A tyrosine flanked by leucines and charged side chains lay in the helical binding site of the target, an ankyrin repeat domain-containing protein from Gammaproteobacteria. The binder was an antibody Fv. All structures and binding outcomes here were computational estimates, and none was measured.

Target: MTRPKEHGIGRFSALKTSIALGDLDSVVRLLGSEPLLDLEKSYLLDLAKLNNNAEIIKVLEALPVKKNETHK

Starting design: VH: EVQLVQSGGDLVQPGGSLRLSCAVSGFTFRNSYMTWVRQAPGRGLEWVSLITKNSATGYADSVKGRFTISRDNSKNTLYLQMNSLRVEDTAVYYCARLPFDRKVFGPLDYWGQGTLVTVSS VL: DIQMTQSPSALSASVGDRVTITCQASQDIYNYLNWYQQKPGKAPKLLIYDASNLQTGVPSRFSGGGSGTDFTFTISSLQPEDIATYYCHQDLSFPYTFGQGTKVELK

Predicted complex (target, then binder):
């Protein structure tokens, strides 16, 4: 079994910071078309809702979810 | 008043299973994130798992595939199902709340009293 | 994973002393840093969140500072009830990680 695919700690951290700042342009660039882990999307979406940023919420809601793990 | 009351700790043999419970009151459980943090005897704190209000979950690498965090919002109770237990899982296990009333969140503002899990032959 | 390194691992001080504990992150964590107090046999208690904000009900002798990779926690005048182990915690990214702890004892 190869190492599970990970998105870099920098991408999630940068998204978290960009969402906290309300920086839509950075959020769009950092997301690209790559999916998020279920935990990450759930967390970042809730953070965007807490900051009441409708445009960031819309962008995050549209992103596909990458399954974090399959039960073994 | 906010309370997190834990139960389910025990002495078990390696390879065994155990379910920990954390019953909460004094806040709206269904809107909160919940976390398990453990502390081996004489050691520091280690994050184990987190569950979001939408039941998305995350795990430390050391427990992935063996532990399952879950919640029952109708019972205001958080669970940790621990399977394939190892001696190195011996620790006091704490449940903790992550608040959801700020723009920035991540601190663990209320903790349960802790429950000891001992994995020993 | 983000590593958190506390200094010192232990210290002894007298009642009334100023106590300073440092925490260093292995990468920039901005202000995503929290401080907890743990007394023997008890659960940790949140004292400081977001590097410098005092949690409700926490005495004003406790304070936090810093940003980026270098953080400080200060007790301005040590009291007997402050004898405990103190932990820093980063919440920028998963997995959450804690410093190894600093045990504060009476001299």
């Amino acid at each position: 079994m190869t190492r599970p695919k990970e998105h870099g700690i920098g991408r999630f951290s940068a998204l978290k910071t960009s969402i906290a700042l309300g920086d839509l342009d950075s959020v769009v660039r950092l997301l690209g078309s790559e999916p998020l882990l279920d935990l990450e999307k759930s967390y970042l979406l809730d953070l965007a809702k807490l900051n009441n940023n409708a445009e960031i919420i819309k962008v995050l809601e549209a992103l596909p979810v990458k399954k974090n793990e399959t039960h073994k | 008043e906010v309370q997190l009351v834990q139960s389910g700790g025990d002495l078990v043999q390696p390879g065994g299973s155990l379910r920990l419970s954390c019953a909460v009151s004094g806040f709206t459980f269904r809107n909160s994130y919940m976390t398990w943090v453990r502390q081996a005897p004489g050691r520091g704190l280690e994050w184990v798992s987190l569950i979001t209000k939408n039941s998305a979950t995350g795990y430390a690498d050391s427990v992935k595939g063996r532990f399952t965090i879950s919640r029952d919002n109708s019972k205001n109770t958080l669970y940790l199902q621990m399977n394939s237990l190892r001696v190195e899982d011996t620790a006091v296990y704490y449940c903790a709340r992550l608040p959801f009333d700020r723009k920035v969140f991540g601190p663990l503002d209320y903790w349960g009293q802790g429950t000891l899990v001992t994995v020993s032959s | 994973d983000i590593q958190m390194t506390q200094s010192p691992s232990a210290l002894s001080a007298s009642v009334g002393d100023r106590v300073t504990i440092t925490c260093q992150a292995s990468q920039d964590i901005y202000n995503y840093l929290n401080w907890y107090q743990q007394k023997p046999g008890k659960a940790p208690k949140l004292l400081i969140y977001d590097a410098s904000n005092l949690q409700t009900g926490v005495p004003s002798r406790f304070s936090g500072g810093g940003s980026g990779t270098d953080f400080t926690f200060t007790i301005s005048s040590l009291q007997p009830e402050d004898i405990a182990t103190y932990y820093c915690h980063q919440d920028l990214s998963f997995p959450y990680t804690f410093g190894q702890g600093t045990k504060v004892e009476l001299k």

Numbering ran sequentially along each chain. At the start, that tyrosine, target Y43, touched heavy-chain Y33 and F105 and light-chain F94. Each candidate was built on the best design so far, the baseline.

## Candidate 1

With A to T at heavy-chain position 56, L to E at heavy-chain 98 and Y to W at light-chain 32 in place, predicted binding was weaker than for the baseline. Heavy-chain A56 had rested against target D38, and light-chain Y32 against target K16. No reliable complex emerged, so the cause stayed unclear.

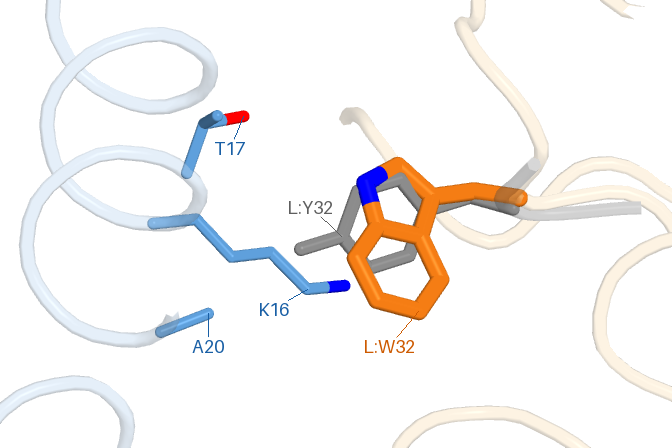
Light-chain Y to W at position 32, overlaid on the earlier pose near target K16, T17 and A20, with the old side chain gray, the new orange and target residues blue. Here and below, any dashes link polar atoms that lie close in one sampled model; the text counts only contacts that most of the models share.

## Candidate 2

Introducing K to R at heavy-chain position 53, Y to F at light-chain 30 and Y to W at light-chain 32 greatly increased predicted affinity. The arginine formed a salt bridge with target D46, which the lysine had only grazed, despite the like charge of target K49 nearby. The phenylalanine brought a previously idle position against target I9 and T17.

The larger tryptophan ring kept target K16, reached A20 and hydrogen-bonded to T17, while light-chain D91 gained a salt bridge to target K16. Any of these gains may have helped. This became the baseline.

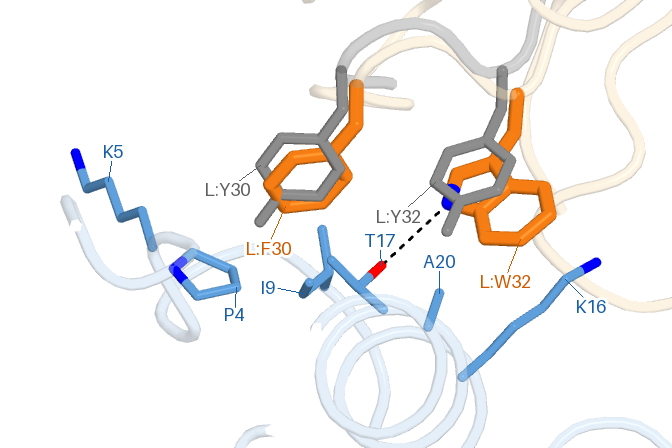
Light-chain Y to W at position 32 and Y to F at 30, near target I9, K16, T17 and A20.

## Candidate 3

Against the target, A to G at heavy-chain position 56, F to L at heavy-chain 100 and Y to F at light-chain 96 made for a much worse predicted binder. Glycine, lacking a side chain, gave up the packing on target D38. The other two positions kept their partners, so contacts explained little of the drop.

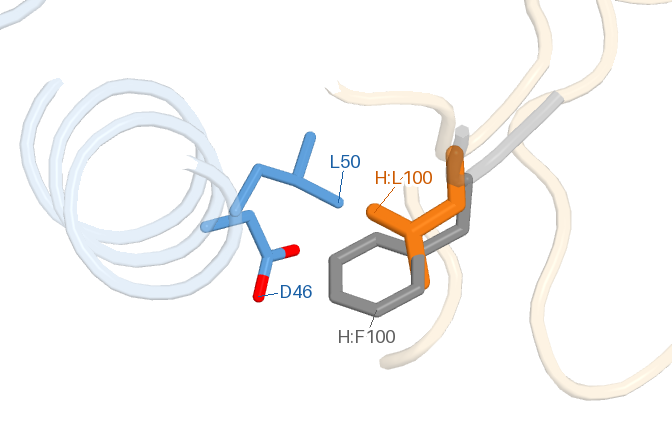
Heavy-chain F to L at position 100, near target D46 and L50.

## Candidate 4

Following Y to R at heavy-chain position 33, R to S at heavy-chain 102 and L to R at light-chain 92, predicted binding was sharply reduced. The tyrosine had packed against target Y43 and hydrogen-bonded to D46 and the S42 backbone. The original arginine and leucine had met target L50 and S13, respectively. The candidate could not be placed with confidence.

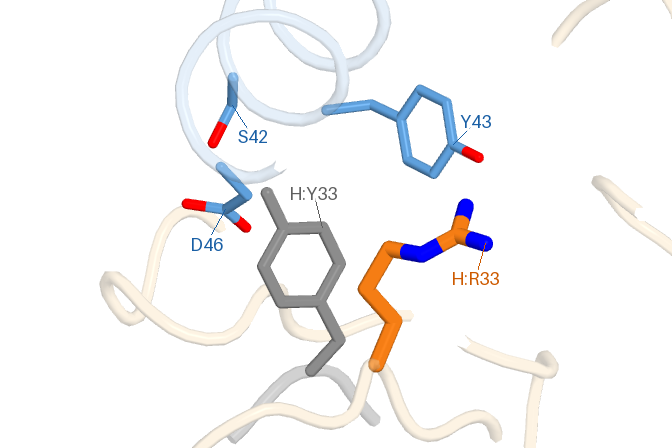
Heavy-chain Y to R at position 33, near target S42, Y43 and D46.

## Candidate 5

Against the baseline, L to E at heavy-chain position 98, F to Y at light-chain 30 and W to F at light-chain 32 were predicted to give a much poorer binder. The glutamate gained a hydrogen bond to target Y43. However, the light chain lost its hold on target I9, T17 and A20 and its salt bridge to K16. Phenylalanine lacks tryptophan's reach and ring NH, which may have contributed.

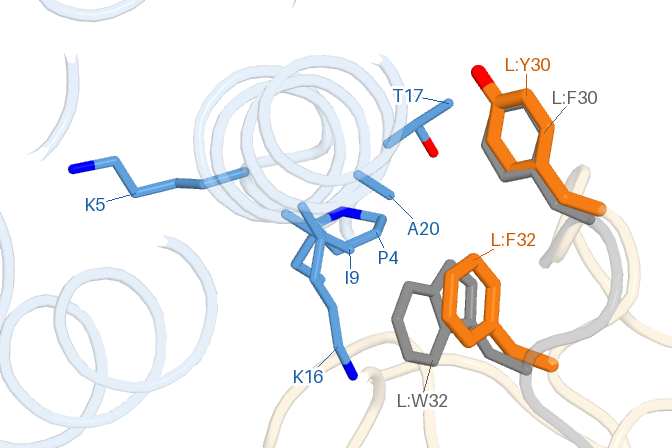
Light-chain W to F at position 32 and F to Y at 30, near target I9, K16, T17 and A20.

## Candidate 6

With F to W at heavy-chain position 100, F to M at heavy-chain 105 and W to E at light-chain 32, modelled binding was far weaker. The pose shifted. The new tryptophan preserved its position's contacts, but methionine held only target Y43, releasing D46, L47 and L50. Glutamate formed a salt bridge with target K16, apparently too little to offset the packing lost by both chains.

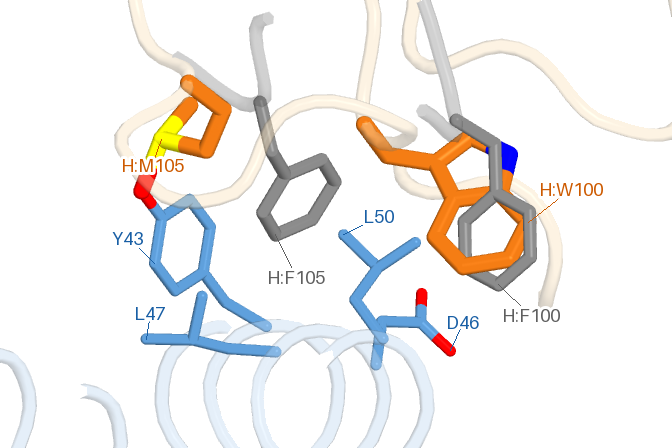
Heavy-chain F to M at position 105 and F to W at 100, near target Y43, D46, L47 and L50.

## Candidate 7

Introducing L to Q at heavy-chain position 50, L to Y at heavy-chain 98 and F to Y at light-chain 30 greatly decreased computed affinity. Heavy-chain Y98 gained packing and a hydrogen bond with target Y43, and the other substitutions changed little locally. The cost may have been indirect: light-chain W32 lost target A20 and its bond to T17, and heavy-chain R102 left target L50.

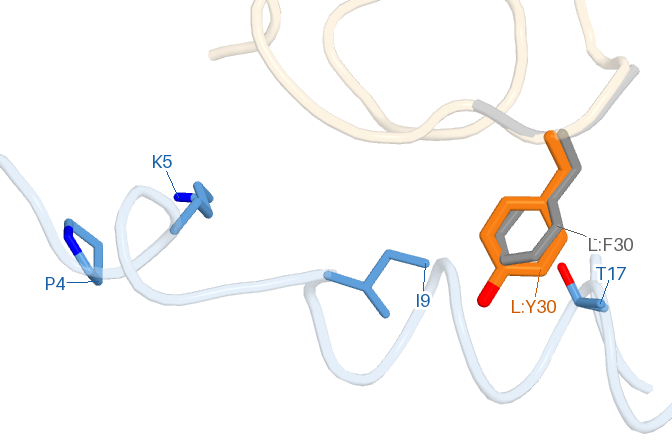
Light-chain F to Y at position 30, near target I9 and T17.

## Candidate 8

T to Q at heavy-chain position 57, Y to R at heavy-chain 59 and D to L at light-chain 91 made for a far worse predicted binder. The tyrosine had leaned on target T70, and the aspartate had paired with target K16. Leucine cannot form that salt bridge, but without a dependable pose this explanation remained tentative.

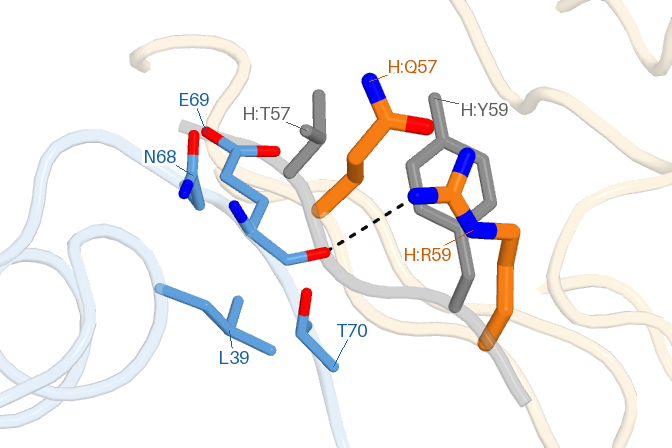
Heavy-chain T to Q at position 57 and Y to R at 59, near target L39, N68 and T70.

## Candidate 9

Following F to A at heavy-chain position 100, F to Y at heavy-chain 105 and Q to R at light-chain 27, expected binding fell steeply. Alanine surrendered the ring's packing on target D46 and L50, and tyrosine bonded to target Y43 but lost L47. Arginine gained a salt bridge to target E6, while the one to target K16 disappeared. Lost nonpolar contact probably outweighed the polar gains.

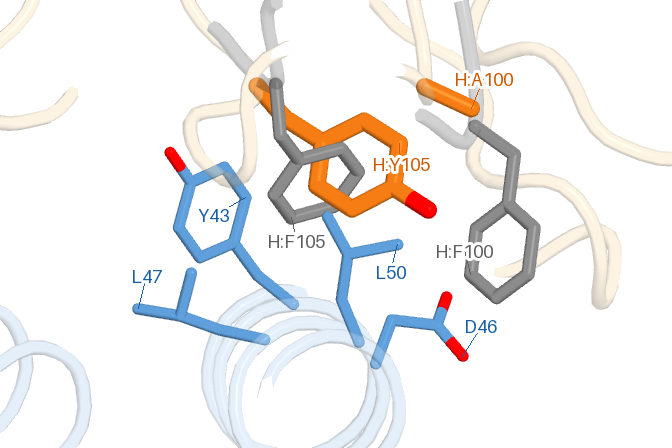
Heavy-chain F to Y at position 105 and F to A at 100, near target Y43, D46, L47 and L50.

## Candidate 10

Against the baseline, heavy-chain Y to V at position 33, N to K at 54 and G to S at 58 were predicted to leave a much poorer binder. No trustworthy pose was found. The latter two positions had only brushed the target, so suspicion fell on losing the tyrosine's contacts with target S42, Y43 and D46, though that substitution was not isolated.

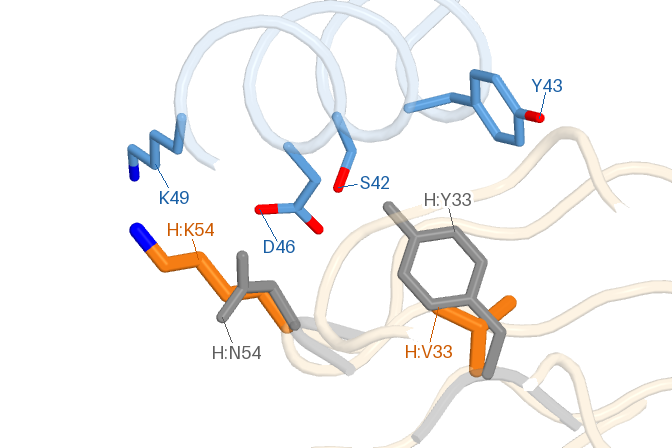
Heavy-chain Y to V at position 33 and N to K at 54, overlaid on the earlier pose near target S42, Y43, D46 and K49.

## Candidate 11

With D to I at heavy-chain position 101, D to H at light-chain 91 and L to A at light-chain 92 in place, predicted binding was stronger. Histidine replaced the salt bridge to target K16 with a hydrogen bond and kept the backbone bond. Isoleucine, like the aspartate before it, only skimmed target L50. Packing on target S13 and I9 was lost, so contacts did not readily explain the gain. This became the baseline.

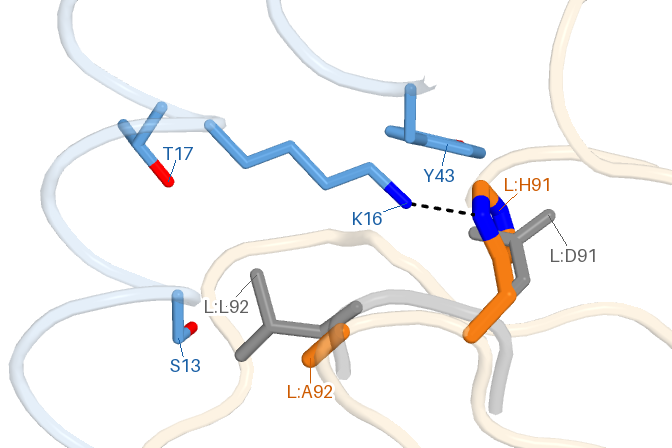
Light-chain L to A at position 92 and D to H at 91, near target S13, K16, T17 and Y43.

## Candidate 12

Introducing heavy-chain L to F at position 50, R to F at 53 and R to N at 102 sharply decreased predicted affinity. In a shifted pose, the new rings packed on target L39, Y43, D46 and L50, while asparagine made no lasting contact. Losing the salt bridge to target D46 and packing on D38 and A20 may have cost more than the rings added.

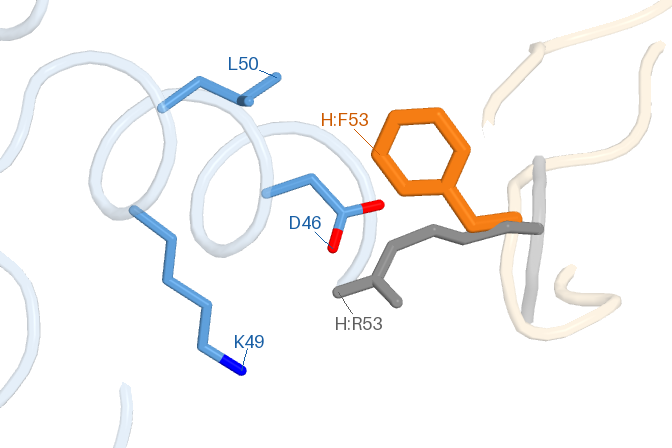
Heavy-chain R to F at position 53, near target D46, K49 and L50.

## Candidate 13

F to E at heavy-chain position 100, I to R at heavy-chain 101 and A to P at light-chain 92 made for a much worse predicted binder. Its placement was uncertain. Glutamate may have been repelled by target D46, where the phenylalanine had packed, and proline may have strained its loop.

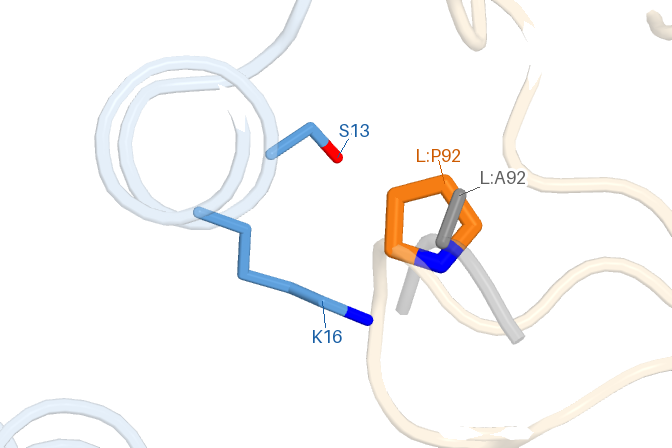
Light-chain A to P at position 92, near target S13 and K16.

## Candidate 14

Following F to T at heavy-chain position 100, I to T at heavy-chain 101 and W to V at light-chain 32, computed binding was greatly reduced. Heavy-chain T100 lost target D46 and scarcely reached L50. Valine kept none of tryptophan's contacts with target K16, T17 and A20. Both seemed too short to replace the rings.

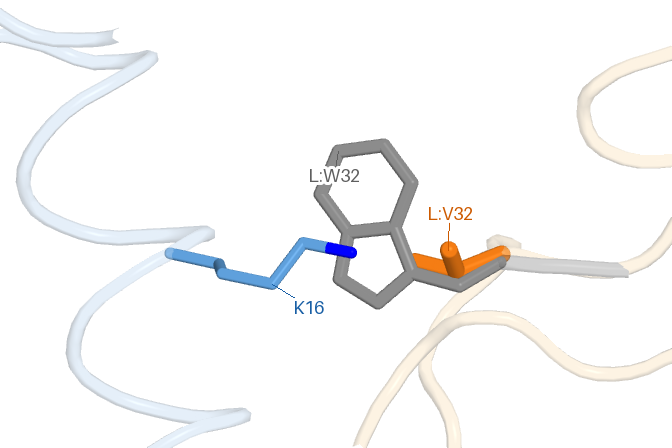
Light-chain W to V at position 32 near target K16, with the old binder overlaid on the new pose.

## Candidate 15

Against the baseline, N to P at heavy-chain position 54, F to K at light-chain 30 and A to L at light-chain 92 were predicted to give a far poorer binder. Leucine regained packing on target S13, but lysine hardly met target T17, where phenylalanine had rested. Light-chain W32 also lost its bond to target T17, and heavy-chain R53 its packing on target D46, suggesting disturbance to neighbours.

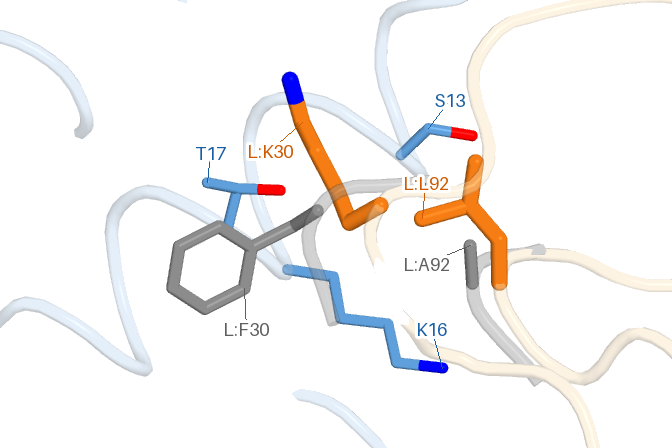
Light-chain A to L at position 92 and F to K at 30, near target S13, K16 and T17.

## Candidate 16

With heavy-chain F to K at position 100, R to S at 102 and F to S at 105, modelled binding was much weaker. All three positions stopped packing on target L50, and heavy-chain S105 offered only a backbone hydrogen bond to target Y43. The polar replacements probably left the target's leucines poorly covered.

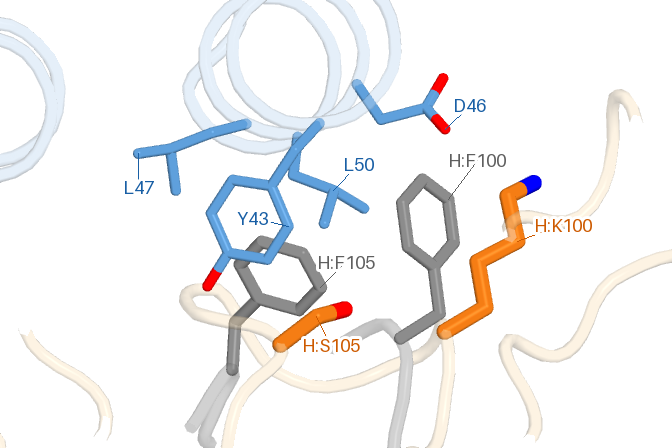
Heavy-chain F to S at position 105 and F to K at 100, near target Y43, D46, L47 and L50.

## Candidate 17

Introducing F to M at heavy-chain position 105, A to V at light-chain 92 and Y to I at light-chain 96 greatly decreased predicted affinity. Of the replaced residues, only phenylalanine had packed firmly, against target Y43, L47 and L50. Its loss was a plausible cause, but the new complex was too uncertain to tell.

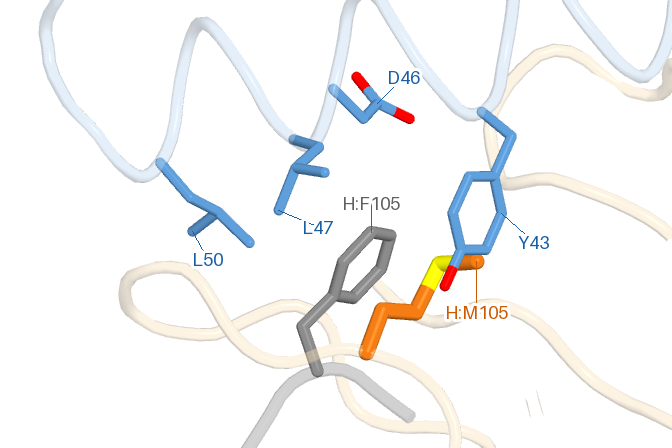
Heavy-chain F to M at position 105, overlaid on the earlier pose near target Y43, D46, L47 and L50.

## What the predictions favored

The best design was candidate 11, which also carried the substitutions of candidate 2 and was predicted to bind far better than the start.

Final design: VH: EVQLVQSGGDLVQPGGSLRLSCAVSGFTFRNSYMTWVRQAPGRGLEWVSLITRNSATGYADSVKGRFTISRDNSKNTLYLQMNSLRVEDTAVYYCARLPFIRKVFGPLDYWGQGTLVTVSS VL: DIQMTQSPSALSASVGDRVTITCQASQDIFNWLNWYQQKPGKAPKLLIYDASNLQTGVPSRFSGGGSGTDFTFTISSLQPEDIATYYCHQHASFPYTFGQGTKVELK

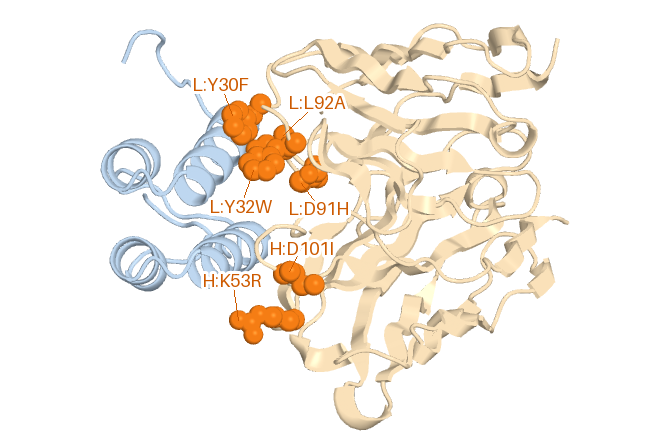
The final complex, with the target pale blue, the binder pale orange and side chains differing from the start as orange spheres.

The predictions favored aromatic cover over two target patches. Around target Y43, D46, L47 and L50, this came from heavy-chain F100, F105 and the hydrogen-bonding Y33, supported by light-chain F94. Heavy-chain R53 supplied a positive partner for target D46, and heavy-chain R102 lay against target L50. Around target K16, T17 and A20, the preferred light chain had tryptophan at 32, phenylalanine at 30 and a polar partner for the lysine at 91.

Candidates that traded these rings for smaller or charged side chains fared poorly, even when they added a salt bridge or hydrogen bond. So did those with tyrosine at light-chain 30 or heavy-chain 105. Because substitutions always came in groups, each single-position preference remained an inference.